# Mutating a nanobody against a gonococcal glycosyltransferase

The target was a glycosyltransferase family 2 protein from Neisseria gonorrhoeae: MQPLVSVLICAYNVEKYFAQSLATVVNQTWRNLDILIVDDGSTDGTLAIAKDFQKRDSRIKILAQAQNSGLIPSLNIGLDELAKSGGGGYIARTDADDIAAPGWIEKIVGEMEKDRSIIEMGAWREILSE

The starting binder was a 121-residue nanobody: QVQLVESGGGLVQAGGSLRLSCTASGYIFRIINMAWYRQAPGKERELVAAIFTNGFTIYADSVKGRFTISRDNTKNTVSLQMDSLKPEDTAVYYCNALDVDYERDDVYDFWGQGTQVTVSS

Structure prediction before any mutation:
Amino acid sequence: MQPLVSVLICAYNVEKYFAQSLATVVNQTWRNLDILIVDDGSTDGTLAIAKDFQKRDSRIKILAQAQNSGLIPSLNIGLDELAKSGGGGYIARTDADDIAAPGWIEKIVGEMEKDRSIIEMGAWREILSE
Amino acid sequence: QVQLVESGGGLVQAGGSLRLSCTASGYIFRIINMAWYRQAPGKERELVAAIFTNGFTIYADSVKGRFTISRDNTKNTVSLQMDSLKPEDTAVYYCNALDVDYERDDVYDFWGQGTQVTVSS
């Protein structure tokens, strides 16, 4: 069985790009995903887009903030939420306005499985930058 | 590689209807979604509606209940039925598609040239 990968997406006022971006995440060749969206107090259609995707893909969870706090606080909020799950997988991060290659997660997990030191990290593997 | 051709725009009275159509042609790998965006003069482009391969749809709040997006996969055509049109719906409407090449691990983002919709009072 594929190891679980948690995809962390911090979103703020990206309604122009987010539907395209999120479509590339839900259509990854790696299927065993949790997708955590931290909406950083968006004032445009960003949060509505996230909710519409969630209705059709049960892998999506949303943390919506009342006000914008910035990227670093949003990442910390997301990492704290993932910490509550007890681990046992990988964490990957992508920008809410980027288009991901279909094999993005598969490639990253493949590289991490080749490095024996990653086996010892347990629940919280290094945040993947892609 | 992929061309998106919009049709169906024009001038219509408020309260009226229009049906936009967009056909994808050329060398297509796998389109994972098609969408309609619009841009009014002096405003930023905004998502109007999107439809995905599993048939699920997204609508902007401003058009919910009035607009319906649909897709004919046999013809690679997406349509936007626009009912109860308002002057605020006046804009250039753009067709958009994401085409995924799983073999080469690439995503292609295609846009049409746009079609004008004008809603008069």

The site spanned a helix carrying target Gln20 and Ala23, another carrying Asp52, Phe53 and Arg56, and loops around Lys16 and Pro102. The binder's CDR1 loop met the first helix, CDR2 covered the second, and CDR3 stretched from target Gln20 to Pro102. Residues are numbered sequentially along each chain, without an antibody numbering scheme.

All structures and binding effects here were computed, not measured. Each trial modified the baseline, meaning the best design so far.

## Trial 1: Phe56Met and Asp105Ser

Binder Phe56, in CDR2, rested against target Asp52, Phe53 and Arg56. Binder Asp105, in CDR3, touched target Pro102 and hydrogen-bonded to the Gly103 backbone. Predicted binding with Phe56Met and Asp105Ser worsened sharply. No reliable pose emerged, and neither mutation could be blamed alone.

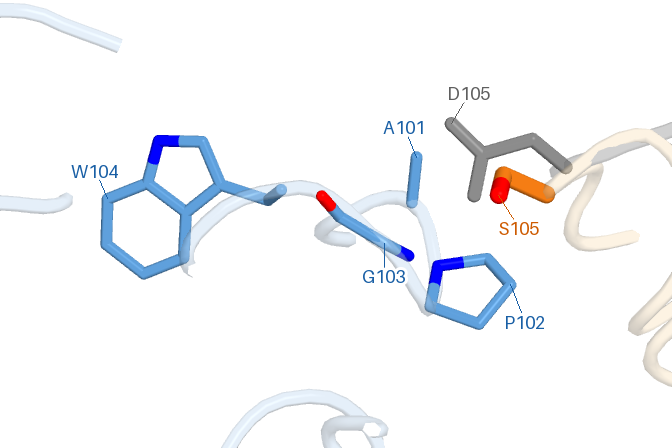
Asp105Ser overlaid on the baseline pose, with the old side chain gray, the new one orange, and target Ala101 through Trp104 blue. Each close-up shows one of several predicted models, with close polar atoms joined by dashes; the description keeps to bonds found in a majority of the models.

## Trial 2: Tyr102Val

Binder Tyr102, in CDR3, lay against target Thr29 and Pro102 and hydrogen-bonded to the Asn27 backbone. In the Tyr102Val variant, the modelled hold on the target was far weaker. The binder's placement became uncertain, perhaps because valine was too short to reach across this patch.

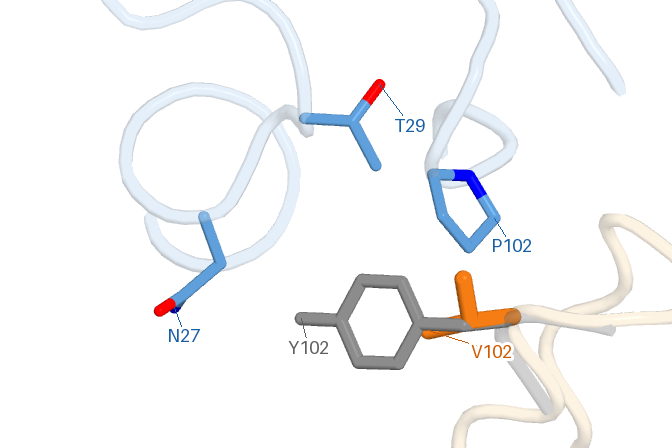
Tyr102Val with target Asn27, Thr29 and Pro102.

## Trial 3: Phe56Gln and Asp101Gly

Binder Phe56 covered the target helix around Phe53, while CDR3's Asp101 only grazed target Pro102. Owing to Phe56Gln and Asp101Gly, the predicted complex weakened greatly and had no dependable pose. Polar glutamine may have suited the patch poorly, or glycine may have loosened CDR3.

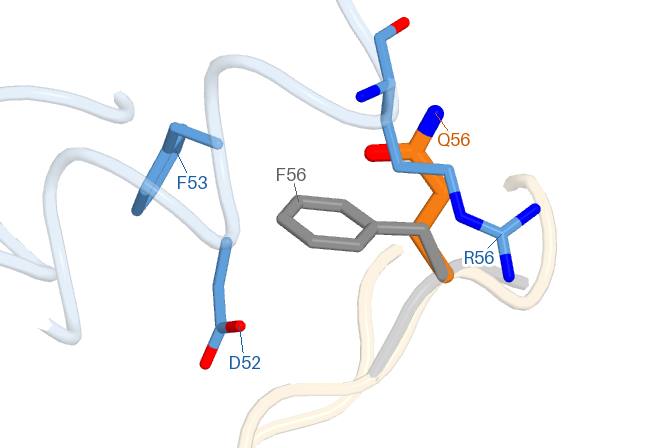
Phe56Gln overlaid on the baseline pose, beside target Asp52, Phe53 and Arg56.

## Trial 4: Ile32Gly

Binder Ile32, in CDR1, sat against target Ala23. Once Ile32Gly was made, the binder was expected to grip far more loosely than the baseline, and it could not be placed with confidence. Removing the side chain probably cost hydrophobic contact and made the loop floppier. The starting design remained the baseline.

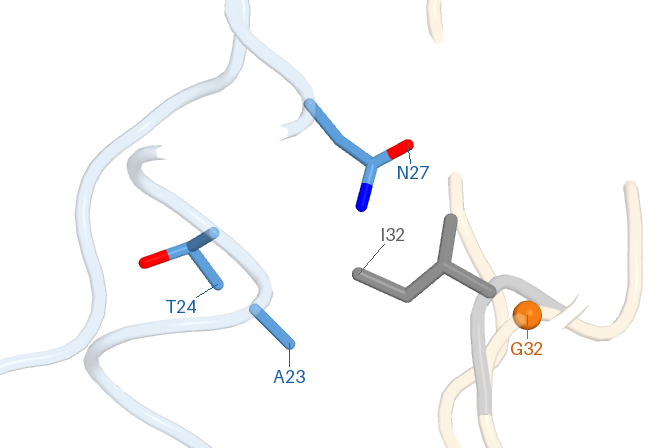
Ile32Gly overlaid on the baseline pose, near target Ala23, Thr24 and Asn27.

## Trial 5: Asn33Tyr and Asn54Asp

Neither binder Asn33, in CDR1, nor Asn54, in CDR2, touched the target consistently. As a result of Asn33Tyr and Asn54Asp, a great deal of predicted affinity was gained, and this variant became the baseline.

Binder Tyr33 lay across target Ala19, Gln20 and Ala23, where the small alanines plausibly left room for a ring. Binder Asp54 formed a salt bridge with target Arg56. Either mutation, or both, could explain the gain. Elsewhere, binder Asp109 picked up target Ile99, while binder Ile32 and Glu44 lost their packing against target Ala23 and Lys16, respectively.

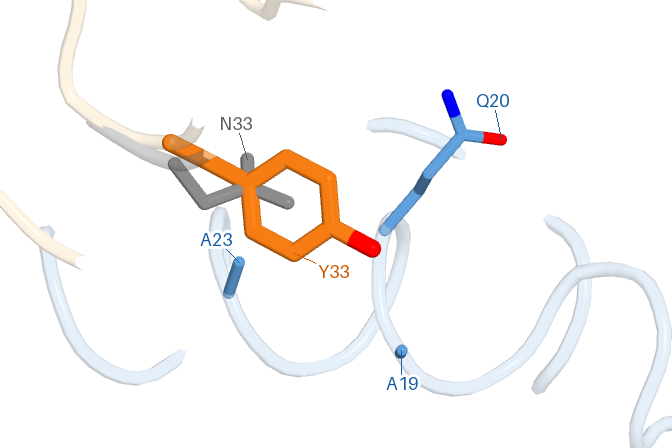
Asn33Tyr with target Ala19, Gln20 and Ala23.

## Trial 6: Ile32Val

Binder Ile32 now leaned on target Asn27. Where Ile32Val was made, computed affinity slipped. Valine, one carbon smaller, only brushed that asparagine, suggesting that the position needed isoleucine's reach as well as its hydrophobic character.

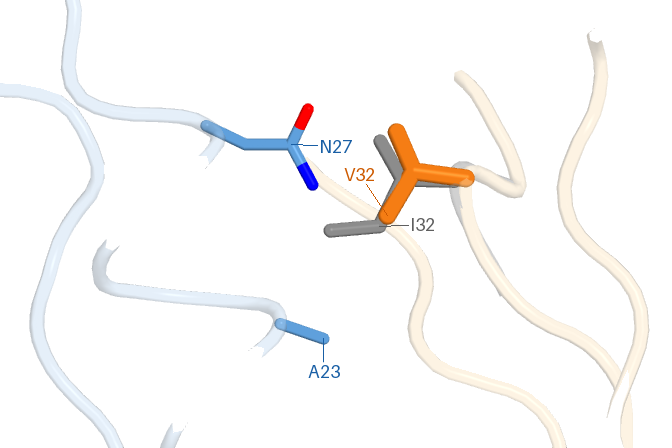
Ile32Val with target Ala23 and Asn27.

## Trial 7: Ile32Val and Leu98Ala

Binder Ile32 touched target Asn27, and CDR3's Leu98 pressed against target Gln20. Modelled binding with Ile32Val and Leu98Ala worsened severely, leaving no trustworthy pose. Since Ile32Val alone had cost less, Leu98Ala likely added to the damage by opening a gap beside target Gln20.

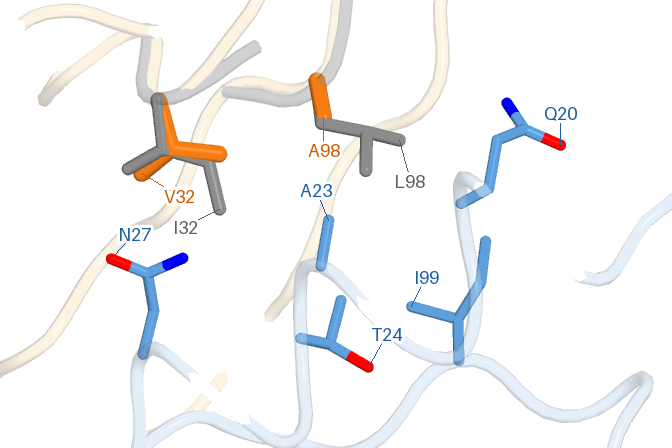
Leu98Ala and Ile32Val overlaid on the baseline pose, with target Gln20, Ala23, Thr24, Asn27 and Ile99.

## Trial 8: Phe56Pro

In this baseline, binder Phe56 contacted target Asp52 and Arg56. In the Phe56Pro variant, the predicted hold was weaker.

Proline kept only the contact with target Arg56, and binder Asp54 lost its salt bridge to that residue. These losses apparently outweighed two gains in the framework: a hydrogen bond from binder Tyr37 to the target Lys16 backbone, and packing of binder Trp111 against target Tyr17.

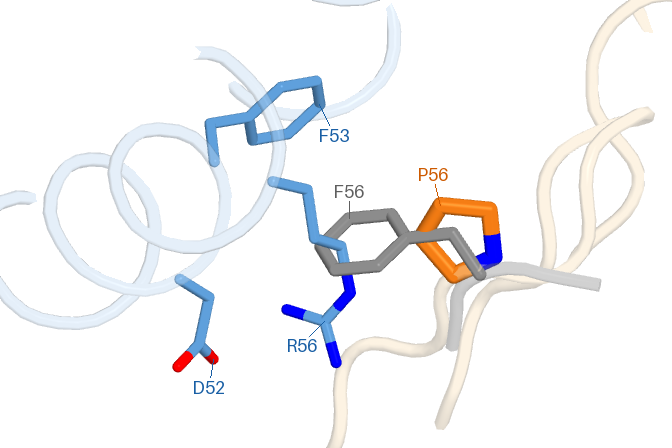
Phe56Pro with target Asp52, Phe53 and Arg56.

## Trial 9: Asp105Tyr

Binder Asp105 nestled against target Pro102 and Gly103, hydrogen-bonded to the latter's backbone and formed a salt bridge with target Lys107. Owing to Asp105Tyr, the modelled complex weakened greatly.

Tyrosine kept the packing and found a hydrogen bond to target Glu106, but lost both the backbone bond and the salt bridge. A compact, charged group seemed to fit here much better than a bulky neutral ring.

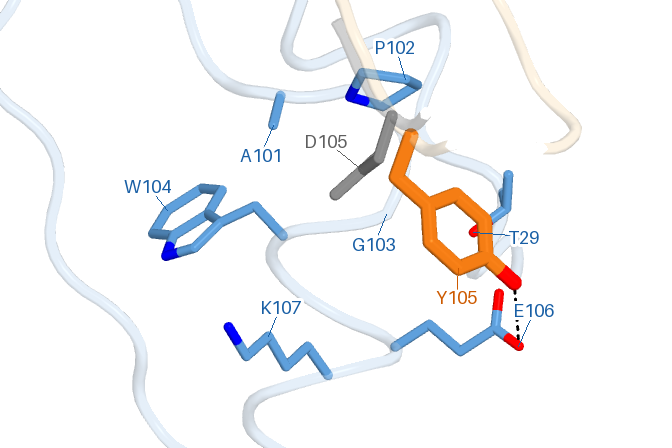
Asp105Tyr with target residues including Pro102, Gly103, Glu106 and Lys107.

## Trial 10: Tyr33Leu and Asn96Phe

Binder Tyr33 covered target Ala19, Gln20 and Ala23, and CDR3's Asn96 hydrogen-bonded to that same glutamine. Once Tyr33Leu and Asn96Phe were made, the binder was predicted to grip more loosely than the baseline.

Leucine only skimmed the helix, although binder Ile32 regained target Ala23. Phenylalanine rested on target Gln20, which lost its hydrogen bonds to binder positions 96 and 109. Thinner packing and lost polar partners may both have contributed.

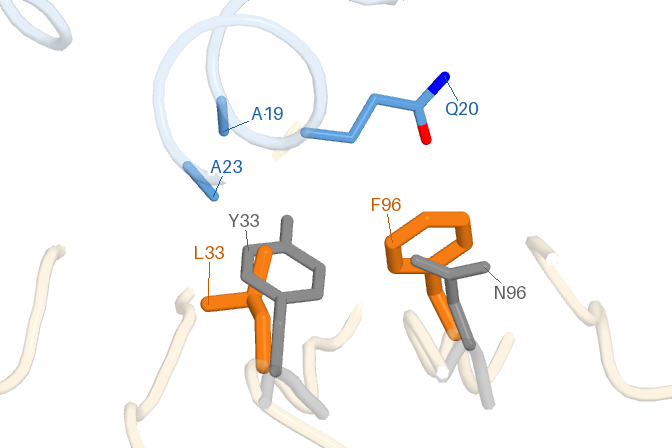
Tyr33Leu and Asn96Phe with target Ala19, Gln20 and Ala23.

## Trial 11: Arg30Gly and Phe56Arg

Binder Arg30, in CDR1, had no lasting target contact, while binder Phe56 lay on target Asp52 and Arg56. As a result of Arg30Gly and Phe56Arg, much predicted affinity was lost. Without a reliable pose, the cause stayed unclear. The new arginine may have repelled target Arg56, or glycine may have unsettled CDR1.

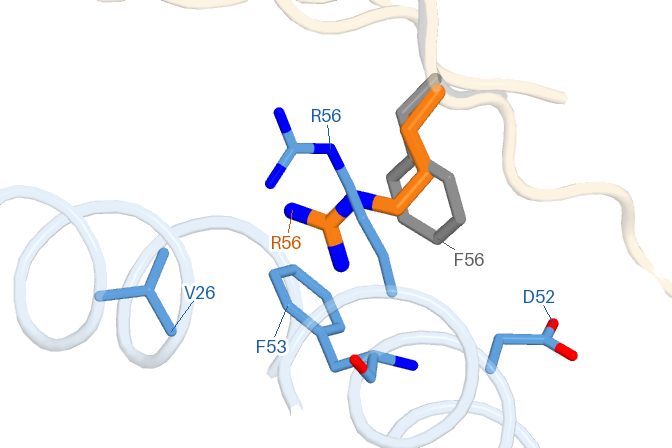
Phe56Arg overlaid on the baseline pose, near target Val26, Asp52, Phe53 and Arg56.

## Trial 12: Phe52Tyr and Asp105Tyr

Binder Phe52, in CDR2, bridged target Ala23 and Phe53, while binder Asp105 engaged target Pro102, Gly103 and Lys107. Where Phe52Tyr and Asp105Tyr were made, computed affinity fell steeply, and no convincing pose remained. Asp105Tyr had already been very costly alone, so this said little about Phe52Tyr.

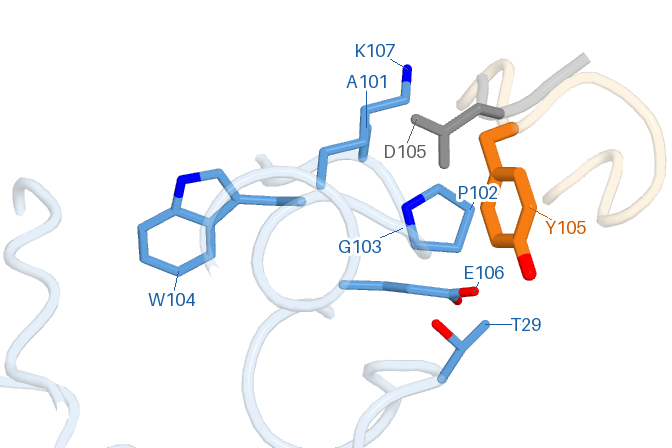
Asp105Tyr overlaid on the baseline pose, with target residues including Pro102, Gly103 and Lys107.

## Trial 13: Phe52Ile

Binder Phe52, against target Ala23 and Phe53, was next changed alone. Predicted binding with Phe52Ile improved, and the mutation joined the baseline.

Isoleucine kept only the contact with target Phe53, but other residues adjusted. Binder Ile32 reached target Thr24, and binder Tyr37 hydrogen-bonded to the target Lys16 backbone. Binder Asp54 exchanged its salt bridge with target Arg56 for a backbone hydrogen bond. The smaller side chain may have let the nanobody settle more comfortably against the helices.

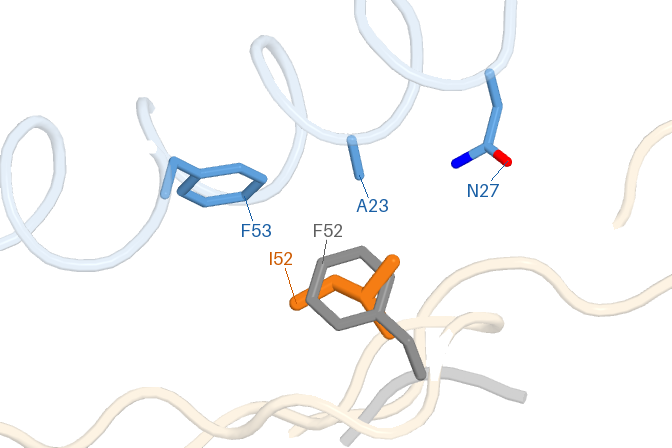
Phe52Ile with target Ala23, Asn27 and Phe53.

## Trial 14: Phe56Pro

Binder Phe56 now touched target Phe53 and Arg56. In this Phe56Pro variant, the modelled hold was stronger, making it the baseline.

Proline contacted target Asp52, Phe53 and Arg56, and binder Ile52 reached target Ala23. Binder Gly55 replaced Asp54 in making a backbone hydrogen bond to target Arg56. The same mutation had hurt in trial 8, where the only sequence difference was phenylalanine at binder position 52. Isoleucine probably made room for the proline-bearing loop to sit closer, and this time binder Asp54 had no salt bridge to lose.

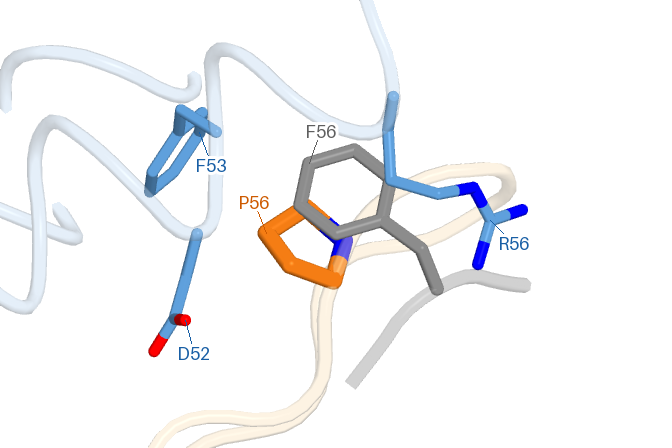
Phe56Pro beside target Asp52, Phe53 and Arg56.

## Trial 15: Tyr102Arg

Binder Tyr102 still lay against target Thr29 and Pro102 and bonded to the Asn27 backbone. With Tyr102Arg, the predicted complex stayed about as strong as before, and the baseline was kept.

Arginine preserved the packing without the hydrogen bond. Taken with the valine result, this suggested that reach mattered more here than the ring or its hydroxyl.

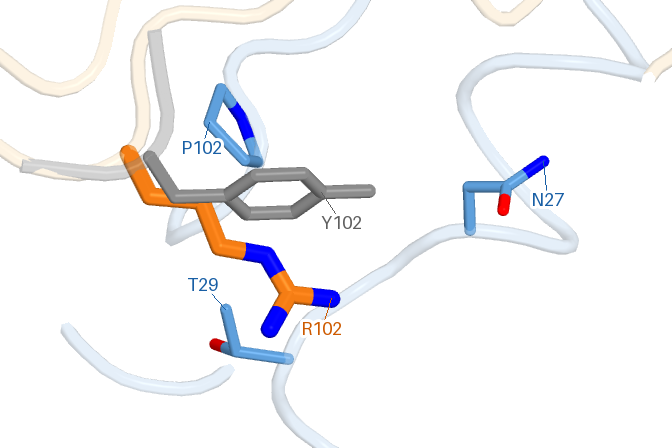
Tyr102Arg with target Asn27, Thr29 and Pro102.

## What this target wants from a binder

The best design came from trial 14 and carried Asn33Tyr, Phe52Ile, Asn54Asp and Phe56Pro. Its interface was confidently modelled, and its predicted binding was far better than at the start.

Its sequence was: QVQLVESGGGLVQAGGSLRLSCTASGYIFRIIYMAWYRQAPGKERELVAAIITDGPTIYADSVKGRFTISRDNTKNTVSLQMDSLKPEDTAVYYCNALDVDYERDDVYDFWGQGTQVTVSS

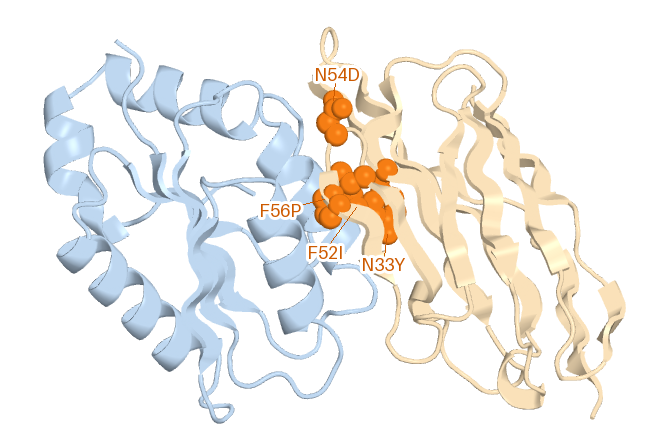
The final complex, with the target pale blue, the binder pale orange, and side chains that differ from the start as orange spheres.

Along the target's Gln20 helix, the predictions favored side chains large enough to make full contact: isoleucine at binder position 32, tyrosine at 33 and leucine at 98. Binder Asn96 and Asp109 supplied polar partners for the glutamine. Binder Tyr33 and Asp54 were favored as a pair, with their shares unresolved.

Around target Phe53 and Arg56, the predictions favored compact nonpolar side chains, with binder Ile52 and Pro56 beside the unchanged Ile58. Proline helped only once Ile52 was present, so a rejected mutation can deserve another try after a neighbor changes. At the target's Pro102 loop, they favored a long side chain at binder position 102, either tyrosine or arginine, and aspartate at 105.

The predictions argued against shortening binder Ile32, Leu98 or Tyr102, and against tyrosine at 105. Methionine, glutamine or arginine at binder position 56, leucine at 33 and phenylalanine at 96 also looked risky, though each was tried only alongside another mutation.